Scientist: An isoleucine on a loop of CaiE, a carnitine operon protein from Alphaproteobacteria, is the landmark of the site our 68-residue minibinder faces.

The target sequence is: MSNPVKPYLGVMPVIEEDVFIADTAAVIGNVKIGSESSVWYNCVIRGDAGSFIEIGERVNIQDGTVIHINGPREDGSTHMPTIIGSDITIGHSALIHACTLESECFIGMRSVVLDGAIVETGAMVAAGAVVSPGKVVKSGELWAGIPAKPLRKLREEELNYWPESVRTYCLLAANHIKSGNSKS

The starting binder is: SLSEEMSEYLAMMRQFVPDAKANPFLNAEDLKGLKEMFLERVAEMEAEGAVLSPEHKQAVVEIAEGFQ

The predicted pose of the binder on its target:
Amino acid sequence: MSNPVKPYLGVMPVIEEDVFIADTAAVIGNVKIGSESSVWYNCVIRGDAGSFIEIGERVNIQDGTVIHINGPREDGSTHMPTIIGSDITIGHSALIHACTLESECFIGMRSVVLDGAIVETGAMVAAGAVVSPGKVVKSGELWAGIPAKPLRKLREEELNYWPESVRTYCLLAANHIKSGNSKS
Amino acid sequence: SLSEEMSEYLAMMRQFVPDAKANPFLNAEDLKGLKEMFLERVAEMEAEGAVLSPEHKQAVVEIAEGFQ
């Protein structure tokens, strides 16, 4: 099996020692990943094209998720990085592209968050939703649909859900490491 | 074209409906809200000049019923 952690033009991902990275993932180039985060099977996190990806602590990036950036444009405009805070669940098969996910938000499976969008602390993107470029998913809101729009305020049980989801995935990741499933 | 844009949108919504129905956080009231948002978007595209073919009209009915 090839090493899931790969350089791009001499730049190697900087990954904390306790991060679980599945052996079928690809983590490439200018990427930082903080303590207790996890990158699940078949994920692609690609920090090339003249920009970067920062991922904080206790972020679970579930199976099949793609995280990428936007590089320099024809007009010479600057790149758009992807910046992901801490204590975040990113559900299976999400597409996170050149956007900002603030700490303590929740990204539903099969959702898409596009260039320049911001998902604020305490916000939730529902499964399958497509957050259009530049939109701000505000704290306390559930955004859903295609294109995603505010559906309603989050319920109390939803606000309590992602700390539990984060803790669960931290435990799962530790058990996958104990089982010899993480490669570096 | 506006016709191609409508076709692409409806194809995406066909896939979205089962995902929304399987989501444990979305109850019946939420699905009703999603149905309303969908119908509003179709109406917006019509107001922008999209003309719905018979195939488009049938897909709109299928998707709307899928949220029930």

Colleague: That is the target's Ile146, which meets Tyr9, Met12, Met13 and Phe16 of the binder's first helix. Residues numbered above 100 always belong to the target here. All structures and effects on binding are computed, so treat them as plausible guesses rather than measurements.

Scientist: The first trial is Q15E/F16M. Gln15 grazes Arg110, while Phe16 lies against Gly128, Gly145 and Ile146. What happens?

Colleague: Predicted affinity decreases, and the starting design stays. The variant cannot be placed reliably on the target, so contacts don't tell us which substitution is responsible.

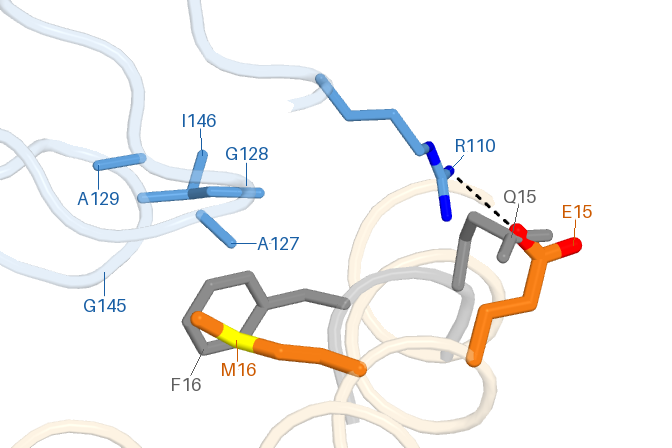
Q15E/F16M is shown near Arg110, Gly128, Gly145 and Ile146, with old side chains gray, new ones orange and target residues blue. Here and below, any dashes link polar atoms that lie close in one sampled model; the text goes by what most predictions agree on, which may be fewer bonds.

Scientist: What about F25Y/L34R? Phe25, in the binder's loop, touches Glu158 and Tyr161 and makes backbone hydrogen bonds to Arg152 and Arg155. Leu34, in helix 2, meets Ala144 and Leu151.

Colleague: That is a far poorer predicted binder, with no dependable placement. A charge against Ala144 and Leu151 may be costly, but so may the added hydroxyl.

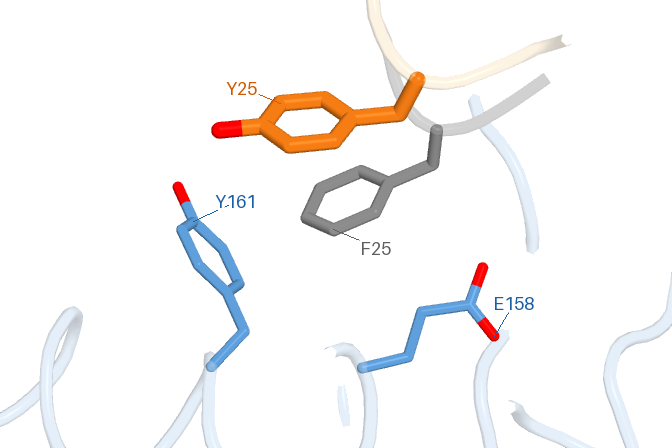
F25Y is overlaid on the earlier design's pose beside Glu158 and Tyr161.

Scientist: And L2K/R41E? Leu2 in helix 1 has no lasting target contact, and Arg41 in helix 2 rests on Pro147.

Colleague: The modelled interface improves, making this the current lead. Glu41 keeps the Pro147 contact and adds a salt bridge to Lys149, while Lys2 stays unengaged. Charge pairing is the likely reason, though neither substitution is tested alone.

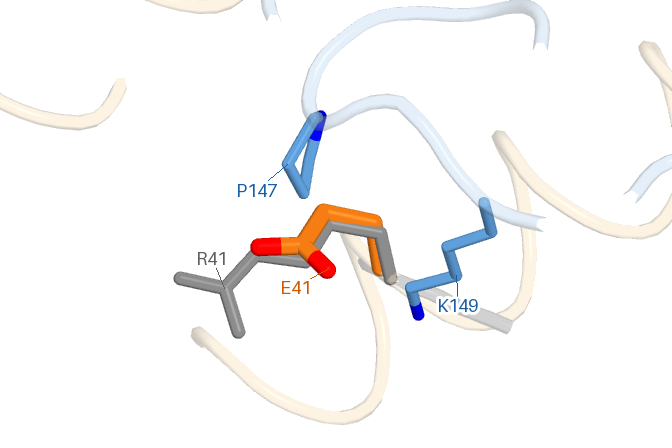
R41E is shown with Pro147 and Lys149.

Scientist: F25W/L34R again replaces the ring against Glu158 and Tyr161 and the leucine against Ala144 and Leu151. How does it fare?

Colleague: It is predicted to bind much more weakly, and its position is uncertain. Arg34 is a common suspect in both such trials, but tryptophan may also be too bulky.

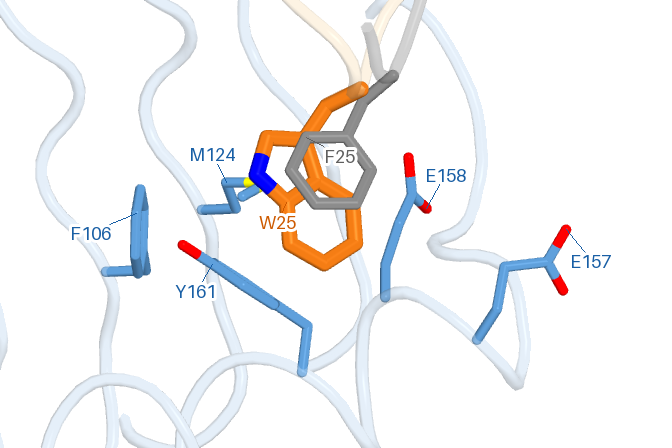
F25W appears among Phe106, Met124, Glu157, Glu158 and Tyr161.

Scientist: What does Y9E/Q15M do? Tyr9 leans on Ile146 and hydrogen-bonds to its backbone, and Gln15 brushes Arg110.

Colleague: Predicted affinity decreases sharply. No trustworthy binding arrangement emerges. Glutamate probably cannot replace an aromatic ring against isoleucine, although Met15 may contribute.

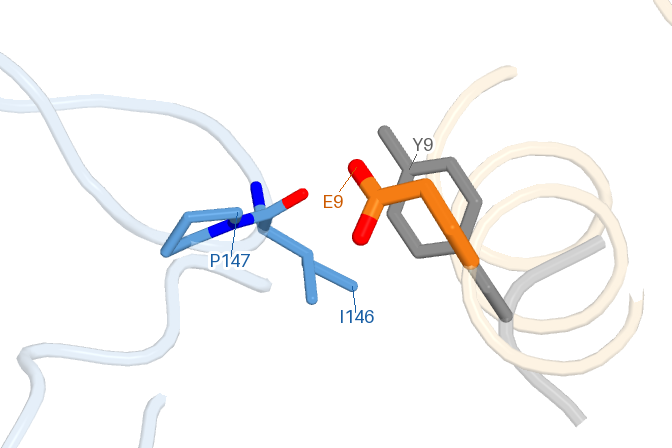
Y9E is drawn beside Ile146 and Pro147.

Scientist: And N23D/N27D, in the binder's loop? Asn23 only skims Ala126 and Ala127, as Asn27 does Arg155.

Colleague: The pair is predicted to boost binding and joins the current lead. Asp23 settles against Ala127 and hydrogen-bonds to its backbone, and Asp27 forms a salt bridge with Arg155. Carboxylates suit both a backbone NH and an arginine, which probably explains the gain. Asp19 also reaches Gly128, while Phe25 gains Phe106 and Met124 but loses its bond to Arg155.

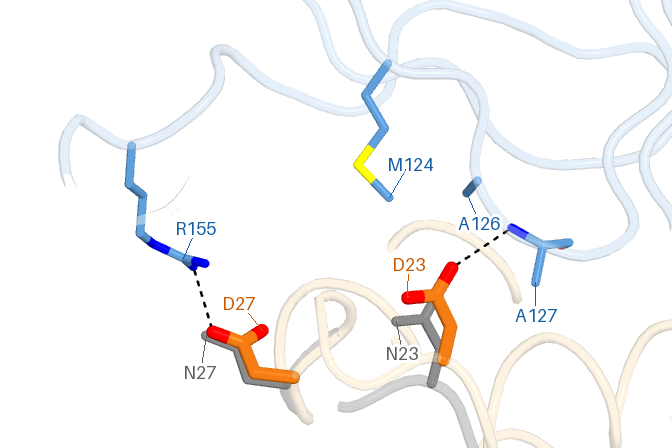
N23D/N27D is shown with Met124, Ala126, Ala127 and Arg155.

Scientist: How about G33T/P54E? Gly33 in helix 2 hardly reaches Leu151, and Pro54 in helix 3 has no consistent target partner.

Colleague: This is a better predicted binder, so both substitutions carry forward. Thr33 now sits against Leu151, Glu54 makes no steady contact, and Glu41 leaves Pro147. Threonine plausibly fills space that glycine leaves empty, though replacing a helical proline could help too.

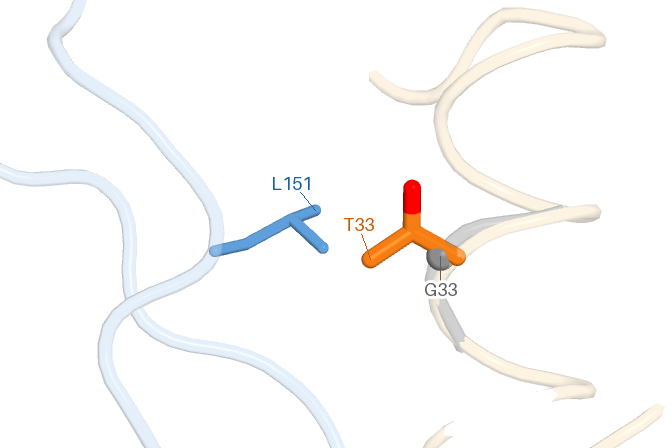
G33T is drawn next to Leu151.

Scientist: Consider D19F/D23L. Asp19 in helix 1 touches Gly128 and forms a salt bridge with Arg110, while Asp23 bonds to Ala127's backbone.

Colleague: The modelled interface deteriorates badly. Phe19 contacts Met109, Arg110, Ala127 and Gly128, and Leu23 touches Ala127, but both polar links vanish. Met13, Gln15 and Leu26 lose contacts too. Hydrophobic contact seems a poor replacement for those bonds.

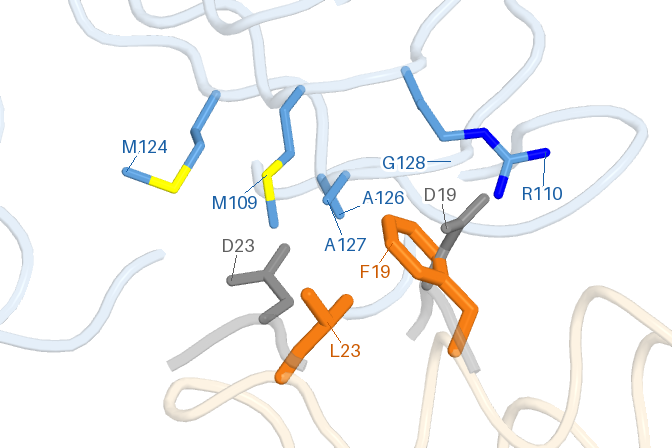
D19F/D23L appears with Met109, Arg110, Ala127 and Gly128.

Scientist: What of Y9L/F25L? Tyr9 holds Ile146 by packing and a hydrogen bond, and Phe25 sits among Phe106, Met124, Glu158 and Tyr161.

Colleague: It is predicted to diminish binding greatly. Leu9 still touches Ile146 but lacks the hydrogen bond, and Leu25 misses Phe106. Either loss could account for the drop.

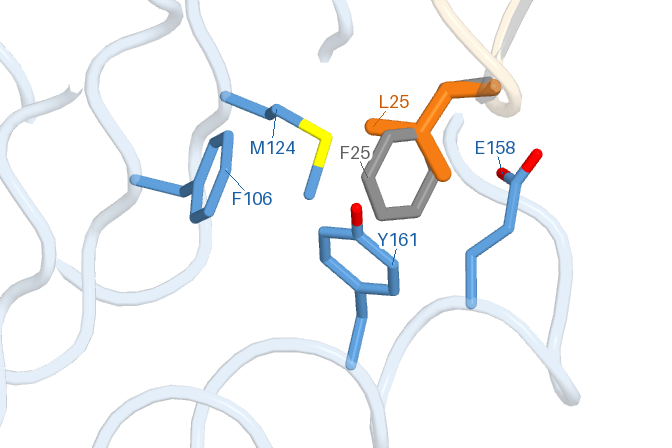
F25L is shown among Phe106, Met124, Glu158 and Tyr161.

Scientist: And A22Y/D23Y? Ala22, at the end of helix 1, grazes Met109, and Asp23 bonds to Ala127.

Colleague: Predicted affinity decreases steeply. Tyr22 lies on Met109, while Tyr23 meets Met124 and Leu142 and hydrogen-bonds to Glu158. However, the Ala127 bond is gone and Phe25 loses Met124, suggesting that the added rings disturb the loop's fit.

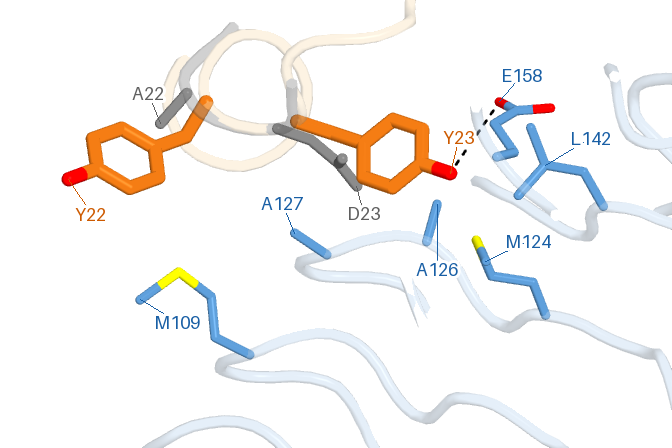
A22Y/D23Y is drawn with Met109, Met124, Ala127, Leu142 and Glu158.

Scientist: Y9E/F16Y changes two rings that flank Ile146, with Phe16 also covering Gly128 and Gly145. What is the result?

Colleague: A much poorer predicted binder. Tyr16 keeps those contacts and adds a hydrogen bond to Gly145's backbone, but Glu9 scarcely reaches Ile146, and Met13 loses it. Every replacement of Tyr9 so far accompanies a large drop, which points to that position without clearing Tyr16.

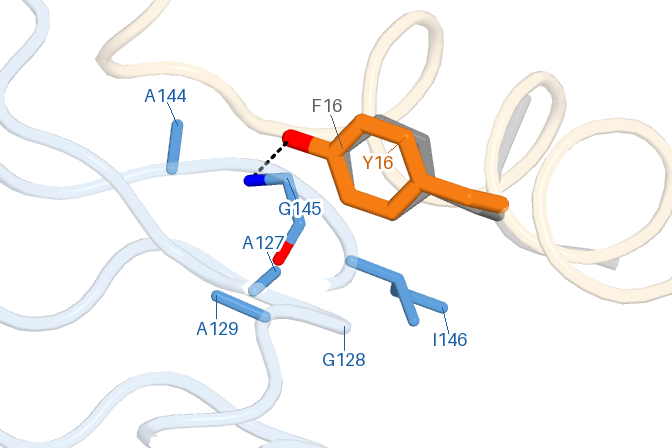
F16Y appears beside Gly128, Gly145 and Ile146.

Scientist: What happens with A22L/D30S? Ala22 brushes Met109. Asp30, in helix 2, lies against Leu151 and Arg152, forming a salt bridge with the latter.

Colleague: The variant is predicted to bind more weakly. Leu22 makes fuller contact with Met109, but Ser30 only skims its two neighbours. The lost salt bridge probably outweighs the added packing.

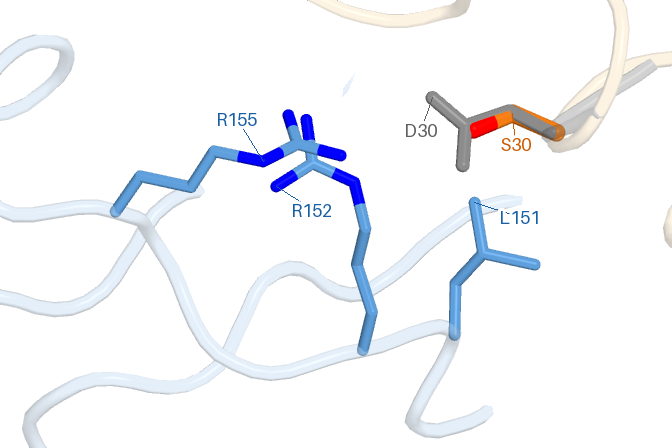
D30S is shown near Leu151, Arg152 and Arg155.

Scientist: And F25Y/L34F? Phe25 occupies its pocket by Phe106, and Leu34 spans Ala144 and Leu151.

Colleague: Here the modelled interface deteriorates severely. Tyr25 loses Phe106, Phe34 exchanges Leu151 for Gly145, and Tyr9 no longer nestles against Ile146. The larger side chains may shift the whole binder.

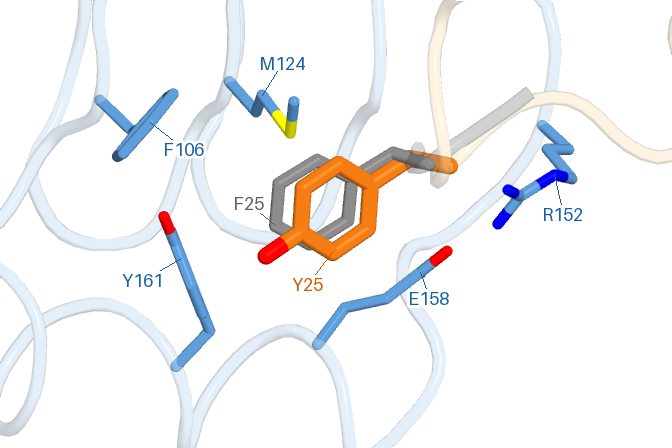
F25Y is drawn with Phe106, Met124, Arg152, Glu158 and Tyr161.

Scientist: How does D23N/D27N compare? It restores amides where the aspartates engage Ala127's backbone and Arg155.

Colleague: It is predicted to bind far more weakly. The hydrogen bond and salt bridge both give way to glancing contacts, although Asp30 picks up Arg155. Asparagine and aspartate are nearly the same size, so the carboxylates appear to matter, at least as a pair.

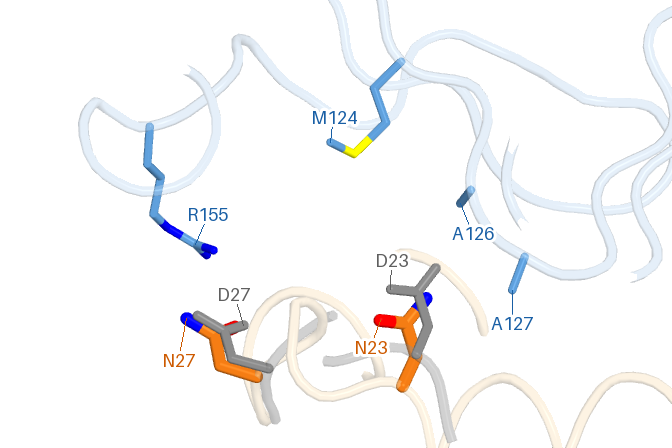
D23N/D27N appears beside Met124, Ala126, Ala127 and Arg155.

Scientist: What about F25Y/D30E, changing the ring by Phe106 and Tyr161 and the aspartate paired with Arg152?

Colleague: There is a large decrease in predicted affinity. Glu30 forms salt bridges with both Arg152 and Arg155, yet Tyr25 again lacks Phe106, and Leu34 loses Leu151. The hydroxyl is a recurring suspect, though it is never tested alone.

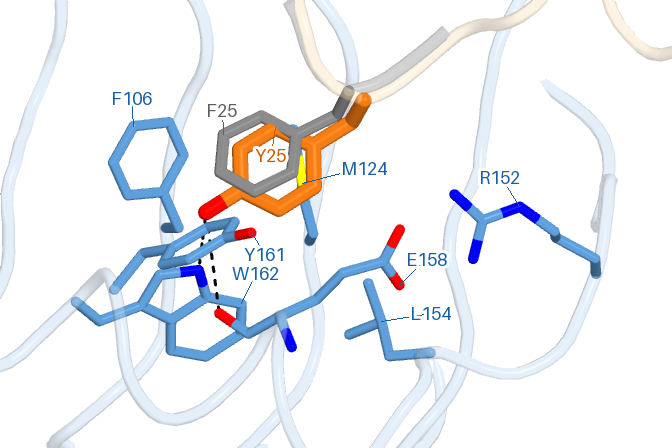
F25Y is shown among Phe106, Met124, Leu154, Glu158, Tyr161 and Trp162.

Scientist: And F16M/A22D? Phe16 covers Gly128, Gly145 and Ile146, while Ala22 just reaches Met109.

Colleague: Predicted binding is essentially unchanged, and the current lead stays. Met16 covers the same residues, and Asp22 remains peripheral. This hints that Glu15 causes the drop with Q15E/F16M, although that trial begins from a different design.

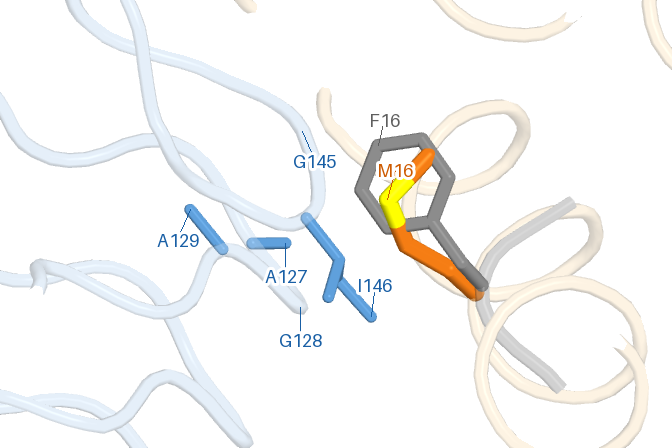
F16M is drawn beside Gly128, Gly145 and Ile146.

Scientist: Which design is best overall?

Colleague: The one carrying L2K/N23D/N27D/G33T/R41E/P54E. It has a confidently modelled interface and is predicted to bind far more tightly than the starting design.

Its sequence is: SKSEEMSEYLAMMRQFVPDAKADPFLDAEDLKTLKEMFLEEVAEMEAEGAVLSEEHKQAVVEIAEGFQ

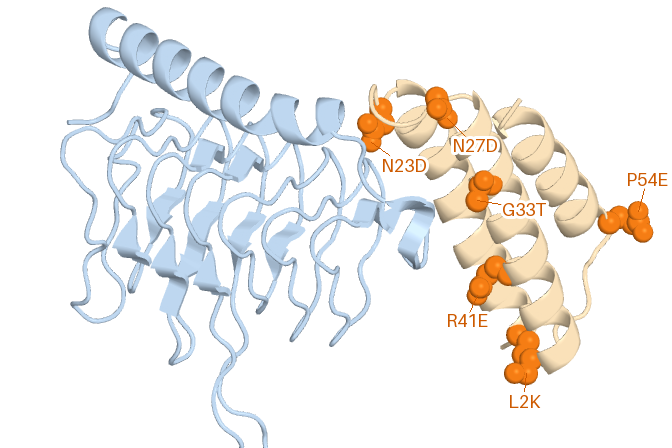
The final complex shows the target in pale blue and the binder in pale orange, with side chains that differ from the start as orange spheres.

Scientist: So what does this target want from a binder?

Colleague: Because substitutions come in pairs, single-position preferences are inferences. Around Ile146, the predictions favor Tyr9 with its hydrogen bond, alongside Met12, Met13 and either phenylalanine or methionine at 16. They favor phenylalanine at 25 among Phe106, Met124 and Tyr161, with modestly sized Thr33 and Leu34 against Leu151.

They also favor acidic side chains with specific partners: Asp19 for Arg110, Asp23 for Ala127's backbone, Asp27 for Arg155, Asp30 for Arg152 and Glu41 for Lys149. They disfavor replacing Tyr9 or Phe25, putting arginine or phenylalanine at 34, and exchanging those aspartates for neutral residues, even ones that offer more packing.